The target here is a TSCPD domain-containing protein from Desulfuromonadales, and the binder is a nanobody, a single antibody domain that recognizes its partner mainly through three loops, CDR1 to CDR3. Every structure and every binding outcome described below was computed, not measured. Residues are numbered sequentially along each chain.

Target sequence: MTKSPRQRKLTGATYEISTGCGCVYVTCNDQDGQLFEVFAKLGKSGGCGSAIMEGLGRSISIGLRSGVDPADLVKTLQGIQCHRPPSCVDAVAKAVLEHVYSVEK

Starting nanobody sequence: QVQLQESGGGLVQPGGSLRLSCAASGSISDAFAVGWYRQAPGKQREPVAISFSSGTINYAEPVKGRFTISRDNAQNKVYLQMNSLKPEDTAVYYCWLLGLYTFENSWGQGTQVTVSS

Predicted starting complex, target first:
């Protein structure tokens, strides 16, 4: 499986999702009408939480560019719990799901 | 699986209006999204209007400004107000629901809308 080349300009949307740990900002960009990459940023900067969210976004993006179905990503990530639900990972899943079904991208 | 039943379709002249209703057998406030799709003869089913649990509402470009989706969570109903109808809006209109935790699609049986002189 080979990672698809990226165009220099993509369009998409950024979703703000409230979580038990604050807001998560999820950017979903499309290429050729398909979800191509995802970036995730925790609203509160610093610490391991920010690094983990960046790593999650980069891992999702590699998967998407390698042909992973966004529905499979959502199924894997949604409902993951933490002690202050909803979790940041669940928030990423929900943002991806909304983006996949959006008609105003 | 939530069951969905559409009503309100029919024959209308260009420029006219129709209001579609969809009754759900379960709570729509627990859905991730509810909305309307349509399918014209010989074409693929396409989204028309989607109301997400986030509060975001999307409209397909050809219907923007003419159609309005709404819902009544207490009665578990979804509506589509269609104004300024055009012949190209002729299609079978389907109510649709995406489950919050299952991500399973639920579809109604469809209601025919025909816009003709």
């Amino acid at each position: 499986m080979t990672k698809s080349p990226r165009q220099r300009k993509l369009t998409g949307a950024t979703y703000e999702i409230s979580t038990g740990c604050g807001c998560v900002y999820v950017t979903c960009n499309d290429q050729d009408g398909q979800l191509f990459e995802v970036f995730a940023k925790l609203g509160k900067s610093g610490g391991c939480g920010s690094a983990i969210m960046e790593g999650l976004g980069r891992s999702i993006s590699i998967g998407l560019r390698s042909g992973v179905d966004p529905a499979d990503l959502v199924k894997t990530l949604q409902g993951i719990q933490c002690h202050r639900p909803p979790s940041c990972v669940d928030a990423v899943a929900k943002a991806v799901l909304e983006h996949v079904y959006s008609v105003e991208k | 699986q939530v069951q969905l039943q559409e009503s309100g379709g029919g024959l209308v002249q260009p420029g006219g209006s129709l209001r579609l209703s969809c009754a759900a057998s379960g709570s729509i406030s627990d859905a991730f999204a509810v909305g309307w799709y349509r399918q014209a003869p010989g074409k693929q089913r396409e989204p028309v209007a989607i109301s997400f649990s986030s509060g975001t509402i999307n409209y397909a470009e050809p219907v923007k400004g003419r159609f309005t989706i709404s819902r009544d969570n207490a009665q578990n109903k979804v509506y589509l107000q269609m104004n300024s109808l055009k012949p190209e809006d002729t299609a079978v209109y389907y109510c649709w629901l995406l489950g919050l935790y299952t991500f399973e699609n639920s579809w109604g049986q469809g209601t025919q809308v025909t816009v003709s002189s």

In its modelled pose, the starting design sat over a target helix bearing Lys94, Leu97, Glu98 and Tyr101, and reached the tail that follows it, Ser102 to Glu104. From CDR1, Phe32 covered Lys94, Leu97 and Glu98. In CDR2, Phe52 lay against Glu98 and Tyr101, Ser54 and Thr56 hydrogen-bonded to Glu98, and Asn58 and Tyr59 held the tail. In CDR3, Trp96 and Leu98 met target Tyr101, while Phe103 reached Val74, Lys75, Gln78 and Leu97. The framework residues Pro47 and Lys64 touched Val103 and Glu104. This was the first working design.

Thr56→Arg/Ile57→Thr/Phe103→Leu was predicted to strengthen binding to the target, and became the working design. In CDR2, Arg56 exchanged a hydrogen bond with target Glu98 for a salt bridge and closer contact, while residue 57 still only grazed Glu104. In CDR3, the smaller Leu103 kept Lys75 and Leu97 but gave up Val74 and Gln78. The neighbouring binder residue Tyr101 gained a backbone hydrogen bond to Gln78 and contact with Gln78 and Gly79. Opposite charges at Arg56 and Glu98 plausibly helped, though the three mutations were not separated.

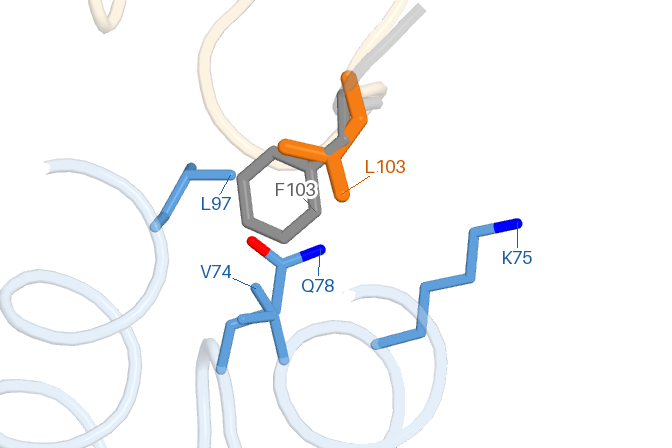
Phe103→Leu, with the old side chain in gray, the new one in orange and target residues Val74, Lys75, Gln78 and Leu97 in blue. The close-ups each come from a single predicted structure, whose polar contacts are dashed; the text counts only contacts that most of the models share.

Introducing Ser54→Thr/Tyr101→Asp into the binder was predicted to raise its affinity for the target, and this pair was carried forward. Thr54, in CDR2, kept the hydrogen bond to target Glu98 and added side-chain contact with it, which fits its extra methyl group. In CDR3, Asp101 kept the backbone hydrogen bond to Gln78 but lost the tyrosine's contact with Gln78 and Gly79. The gain belongs to the pair; neither mutation was tested alone.

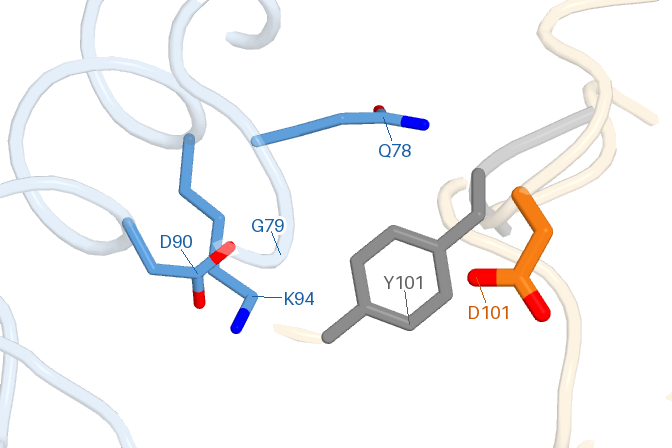
Tyr101→Asp in CDR3, near target residues Gln78, Gly79, Asp90 and Lys94.

Bottom line on Val34→Met: predicted binding was about the same, and the working design stayed as it was. Residue 34 belongs to CDR1 but had no steady contact with the target, either as valine or as the longer, still nonpolar methionine. A change this far from the contact surface would be expected to matter little.

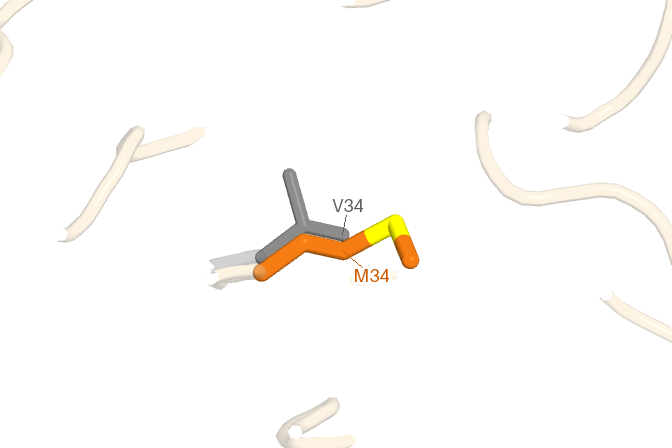
Val34→Met in CDR1, with no target residue close enough to be drawn.

Per the model, Phe52→His/Thr54→Val probably lowered affinity for the target by a large margin, so the working design was kept. Both residues sit in CDR2 against the target helix, where Phe52 covered Glu98 and Tyr101 and Thr54 hydrogen-bonded to Glu98. The variant could not be placed dependably, so its contacts cannot be compared. Valine's inability to replace threonine's side-chain hydrogen bond may have contributed, but the two mutations cannot be told apart.

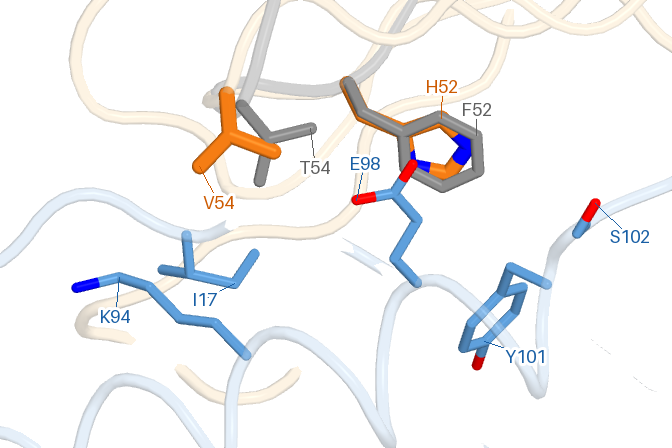
Phe52→His/Thr54→Val laid onto the earlier design's pose, near target residues Ile17, Lys94, Glu98, Tyr101 and Ser102.

Leu100→Tyr was predicted to strengthen binding to the target, and was carried forward. In CDR3, Leu100 had touched only target Lys94. Tyr100 covered Gln78, Asp90, Lys94 and Leu97, hydrogen-bonded to Asp90, and made a backbone hydrogen bond to Gln78. In CDR2, Thr54 also reached Ile17. Since this mutation was made alone, the predicted gain is its own; the larger aromatic ring with a polar hydroxyl probably suited this mixed surface better than leucine.

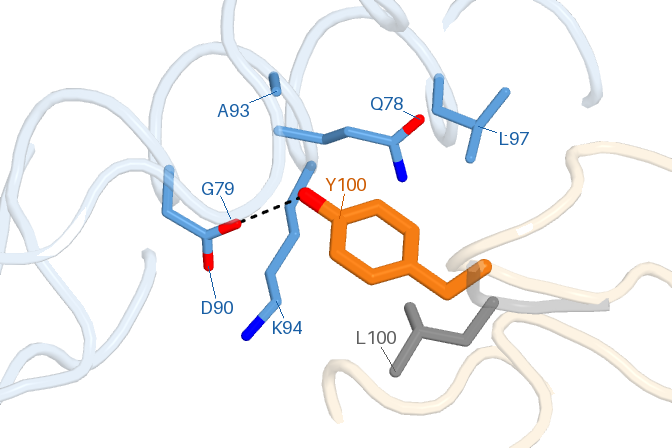
Leu100→Tyr in CDR3, near target residues Gln78, Gly79, Asp90, Ala93, Lys94 and Leu97.

Introducing Arg56→Thr/Tyr100→Gln into the binder was predicted to lower its affinity for the target greatly, and the working design stood. Arg56 had by now paired its salt bridge to target Glu98 with a hydrogen bond to the backbone of Glu16; Thr56 kept only a hydrogen bond to Glu98. Gln100 made no more than slight contact with Gln78 and Lys94, and Thr54 lost its contact with Ile17 and Glu98. Loss of charge at one site and of an aromatic ring at the other may both have counted, in unknown shares.

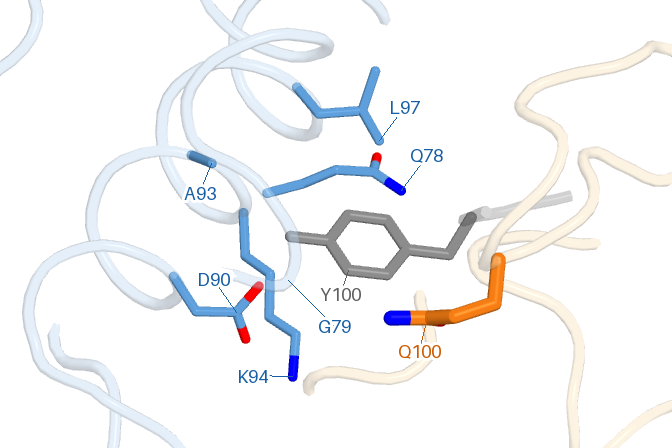
Tyr100→Gln in CDR3, near target residues Gln78, Gly79, Asp90, Ala93, Lys94 and Leu97.

Bottom line on Ile50→Tyr/Asn58→Ser/Leu103→Ile: much poorer predicted binding, and no change to the working design. In CDR2, Tyr50 gained firmer contact with target Tyr101 and Val103, but Ser58 kept only the hydrogen bond to the backbone of Val103, losing the one to Ser102 and its contact with the tail. In CDR3, Ile103 held Leu97 but not Val74 or Lys75. Serine's shorter side chain is a likely part of the loss, though the mutations were tested only together.

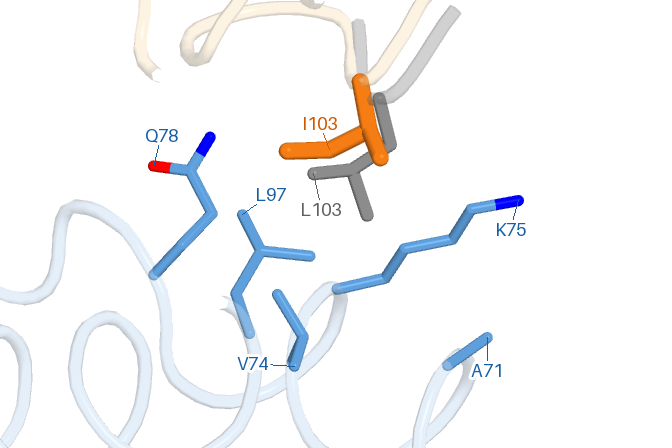
Leu103→Ile in CDR3, near target residues Ala71, Val74, Lys75, Gln78 and Leu97.

Per the model, Thr57→Tyr/Tyr100→Phe probably lowered affinity for the target, and the working design was retained. Residue 57, in CDR2, grazed target Glu104 before and after. In CDR3, Phe100 kept its contact with Gln78, Lys94 and Leu97 and the backbone hydrogen bond to Gln78, but lost Asp90 altogether. Phenylalanine has no hydroxyl to hydrogen-bond with Asp90, which may explain part of the drop; Tyr57 could also have played a role.

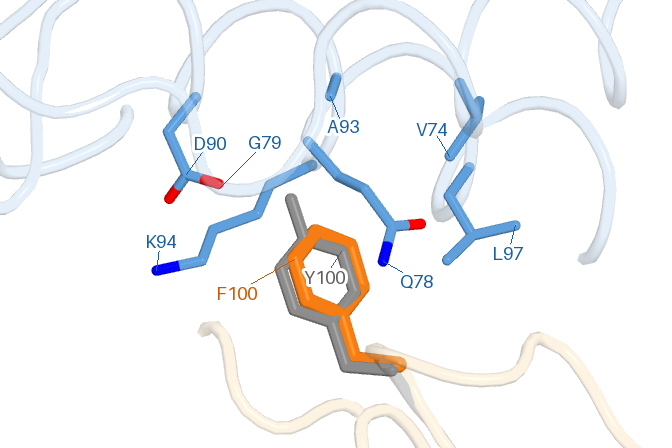
Tyr100→Phe in CDR3, near target residues Val74, Gln78, Gly79, Asp90, Ala93, Lys94 and Leu97.

Tyr100→Ala/Asp101→Asn was predicted to weaken binding to the target severely, so the working design was unchanged. Both positions are in CDR3. Ala100 kept the backbone hydrogen bond to target Gln78 but none of the tyrosine's side-chain contacts. Asn101 turned a slight contact with Gln78 into a backbone hydrogen bond. The missing aromatic side chain is the most visible loss, though the change at 101 was not isolated from it.

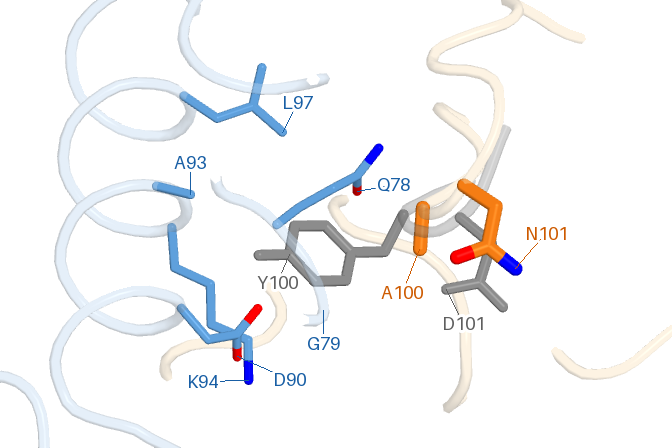
Tyr100→Ala/Asp101→Asn in CDR3, near target residues Gln78, Gly79, Asp90, Ala93, Lys94 and Leu97.

Introducing Thr54→Ser/Asn58→Asp/Tyr59→Phe into the binder was predicted to lower its affinity for the target, and the working design was kept. All three lie in CDR2. Ser54 retained only the hydrogen bond to target Glu98. Asp58 still touched the tail and gained a hydrogen bond to the backbone of Glu104, but lost the one to Ser102. Phe59 kept its backbone hydrogen bond to Glu104. Asp58 also placed a negative charge close to that of Glu104, a probable cost within a result that belongs to all three.

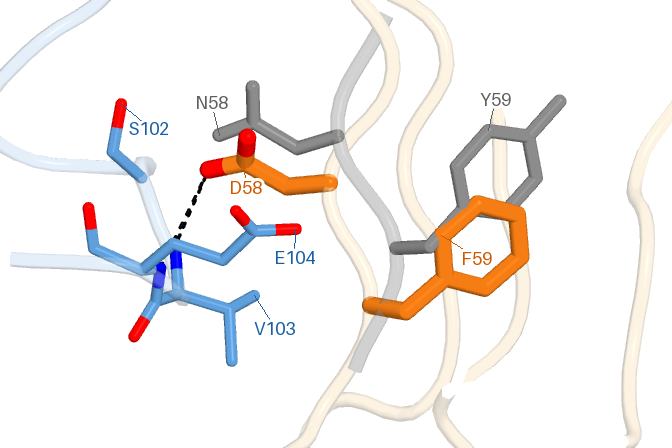
Asn58→Asp/Tyr59→Phe in CDR2, near target residues Ser102, Val103 and Glu104.

Bottom line on Thr54→Ser/Arg56→Thr/Tyr100→Leu: far poorer predicted binding, with the working design left in place. In CDR2, Ser54 and Thr56 each kept a hydrogen bond to target Glu98, but the salt bridge was gone. In CDR3, Leu100 touched only Lys94, and the unmutated Leu103 lost Val74, Lys75 and Leu97. Leu100 undid a change that had helped by itself, so its return probably hurt, but the size of the fall cannot be divided among the three.

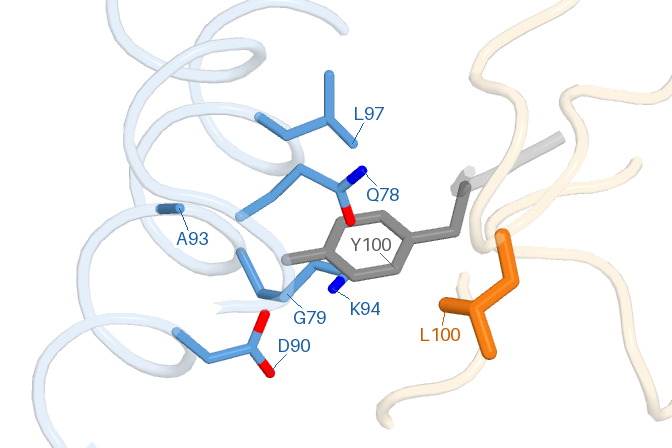
Tyr100→Leu in CDR3, near target residues Gln78, Gly79, Asp90, Ala93, Lys94 and Leu97.

Per the model, Phe52→Tyr/Tyr59→Asn/Leu103→Val probably lowered affinity for the target by a wide margin, and the working design remained. In CDR2, Tyr52 still met target Glu98 and gained a hydrogen bond to the backbone of target Tyr101, while Asn59 lost the backbone hydrogen bond to Glu104. In CDR3, Val103 kept Lys75 and Leu97 but not Val74, consistent with its smaller size. Phe32 and Thr54 also let go of Glu98. Some contacts were gained elsewhere, and the responsible mutation remains unknown.

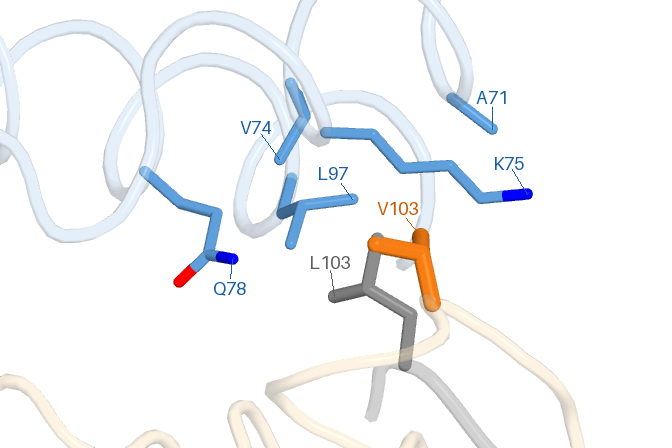
Leu103→Val in CDR3, near target residues Ala71, Val74, Lys75, Gln78 and Leu97.

Phe52→Met/Leu103→Asn was predicted to weaken binding to the target drastically, and the working design carried on. Phe52, in CDR2, had covered target Glu98 and Tyr101; Leu103, in CDR3, had covered Val74, Lys75 and Leu97. With no reliable placement for the variant, its new contacts are unknown. Polar asparagine is a poor substitute for leucine beside Val74 and Leu97, which may be part of the reason, but Met52 was changed at the same time.

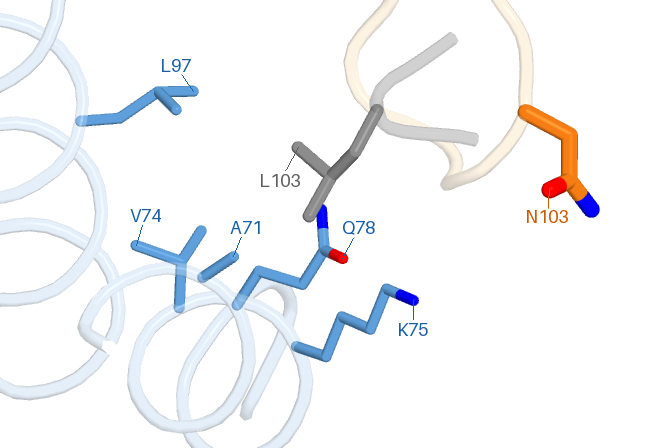
Leu103→Asn laid onto the earlier design's pose, near target residues Ala71, Val74, Lys75, Gln78 and Leu97.

Introducing Arg56→Thr alone into the binder was predicted to lower its affinity for the target, so arginine stayed. In CDR2, Thr56 hydrogen-bonded to target Glu98 but gave up the salt bridge and the hydrogen bond to the backbone of Glu16. Thr54 lost Ile17, and Tyr100 lost its contact with Gln78, whose backbone hydrogen bond passed to Asp101. Here the predicted loss does belong to one mutation, and the missing positive charge opposite Glu98 is its likeliest cause.

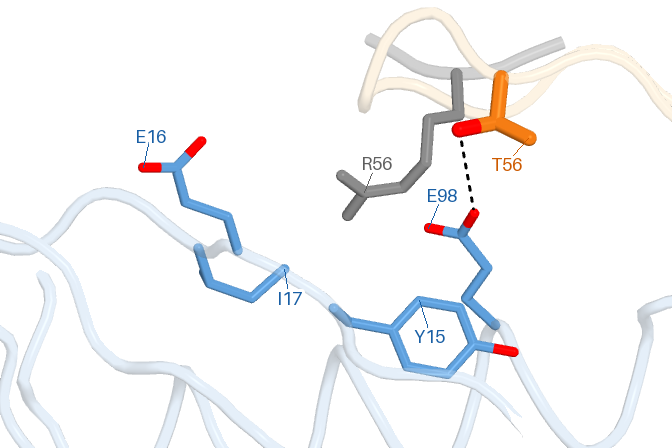
Arg56→Thr in CDR2, near target residues Tyr15, Glu16, Ile17 and Glu98.

Bottom line on Phe32→Tyr: poorer predicted binding, and phenylalanine was kept. In CDR1, Tyr32 still covered target Lys94 and Leu97 but lost Glu98. Tyr100 gained a hydrogen bond to the backbone of Gly79 while losing Asp90 and Lys94, and Asn58 lost its contact with Ser102. The only chemical change was an added hydroxyl, whose polarity and bulk seem to have been unwelcome here, though the contacts do not show exactly why.

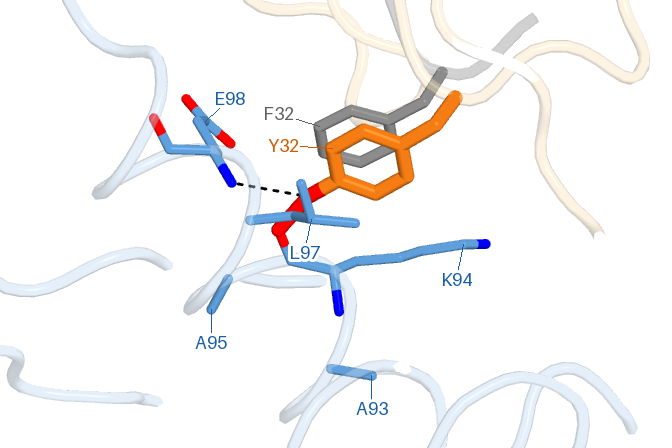
Phe32→Tyr in CDR1, near target residues Ala93, Lys94, Ala95, Leu97 and Glu98.

Per the model, Phe32→Tyr/Ile50→Tyr/Asn105→Pro probably lowered affinity for the target a great deal, and the working design stood. Tyr32, in CDR1, lost target Glu98 and touched Gln78. Tyr50, in CDR2, met target Tyr101 more firmly, while Pro105, in CDR3, lost its slight contact there. Tyr100 lost Asp90 and its side-chain contact with Gln78. Tyr32 was unfavorable by itself; the rest of the loss cannot be assigned between the other two.

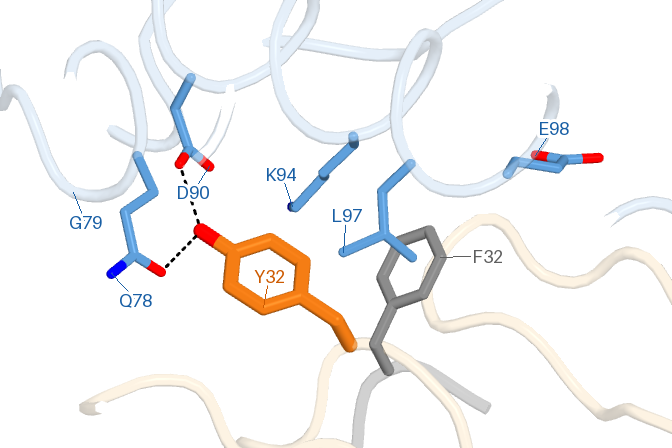
Phe32→Tyr in CDR1, near target residues Gln78, Gly79, Asp90, Lys94, Leu97 and Glu98.

Asn105→Phe was predicted to weaken binding to the target, and asparagine was retained. Near the end of CDR3, Asn105 had only grazed target Tyr101, whereas Phe105 lay firmly against it. In exchange, Trp96 lost its contact with Tyr101 and Leu98 lost Leu97. The larger ring probably crowded its neighbours, so one new contact came at the expense of others.

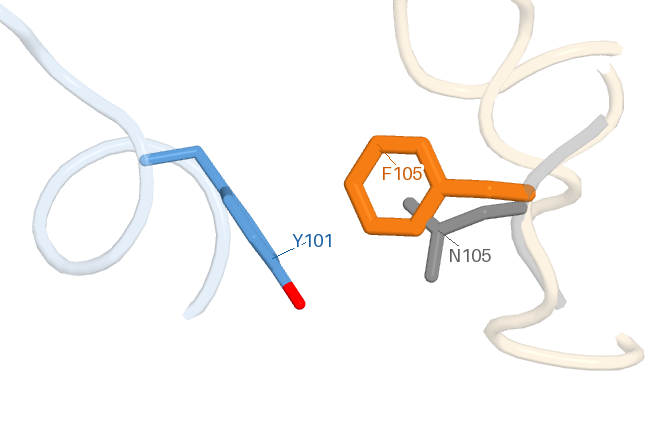
Asn105→Phe in CDR3, near target residue Tyr101.

The best design overall was therefore the one that gained Leu100→Tyr, carrying Ser54→Thr, Thr56→Arg, Ile57→Thr, Leu100→Tyr, Tyr101→Asp and Phe103→Leu. Its predicted binding was far better than that of the starting design.

Final nanobody sequence: QVQLQESGGGLVQPGGSLRLSCAASGSISDAFAVGWYRQAPGKQREPVAISFSTGRTNYAEPVKGRFTISRDNAQNKVYLQMNSLKPEDTAVYYCWLLGYDTLENSWGQGTQVTVSS

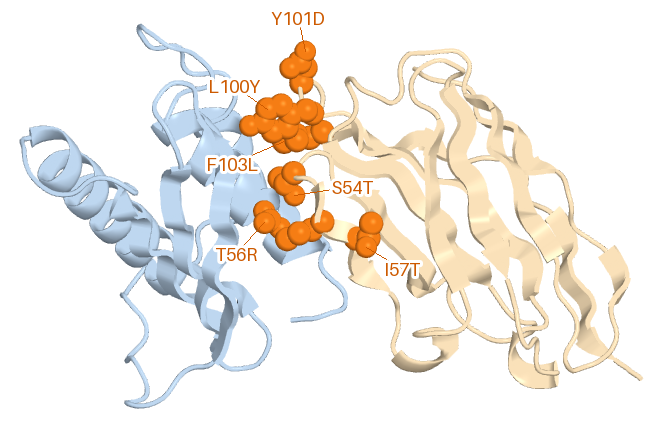
The whole final complex, with the target in pale blue, the binder in pale orange and the side chains that differ from the start as orange spheres.

What the predictions favor for this target is a binder that combines aromatic and nonpolar cover over the helix with well-placed polar groups at its edges. The clearest lessons come from mutations tested alone. Position 100 favors tyrosine over leucine, with contact spanning target Gln78, Asp90, Lys94 and Leu97; glutamine, phenylalanine and alanine appeared there only in losing combinations. Position 56 favors arginine, whose positive charge answers Glu98. Position 32 favors phenylalanine over tyrosine. Position 105 is better left as asparagine than filled with a large ring, while position 34, away from the target, tolerated methionine.

Other preferences are less certain because mutations came together. Phenylalanine at 52, threonine at 54 and leucine at 103 belong to the best design, and every replacement tried from it at these positions came in a losing group. Asparagine at 58 appears suited to the Ser102 to Glu104 tail; serine gave up contacts, and aspartate brought a negative charge near Glu104. Tyrosine at 50 added contact but appeared only in designs that fared far worse. Pro47, Lys64, Trp96 and Leu98 also touch the target but were never varied, so their importance is untested. The predictions advise against removing the positive charge facing Glu98, trimming the side chain at 100, or judging a mutation by its own new contacts while ignoring those its neighbours lose.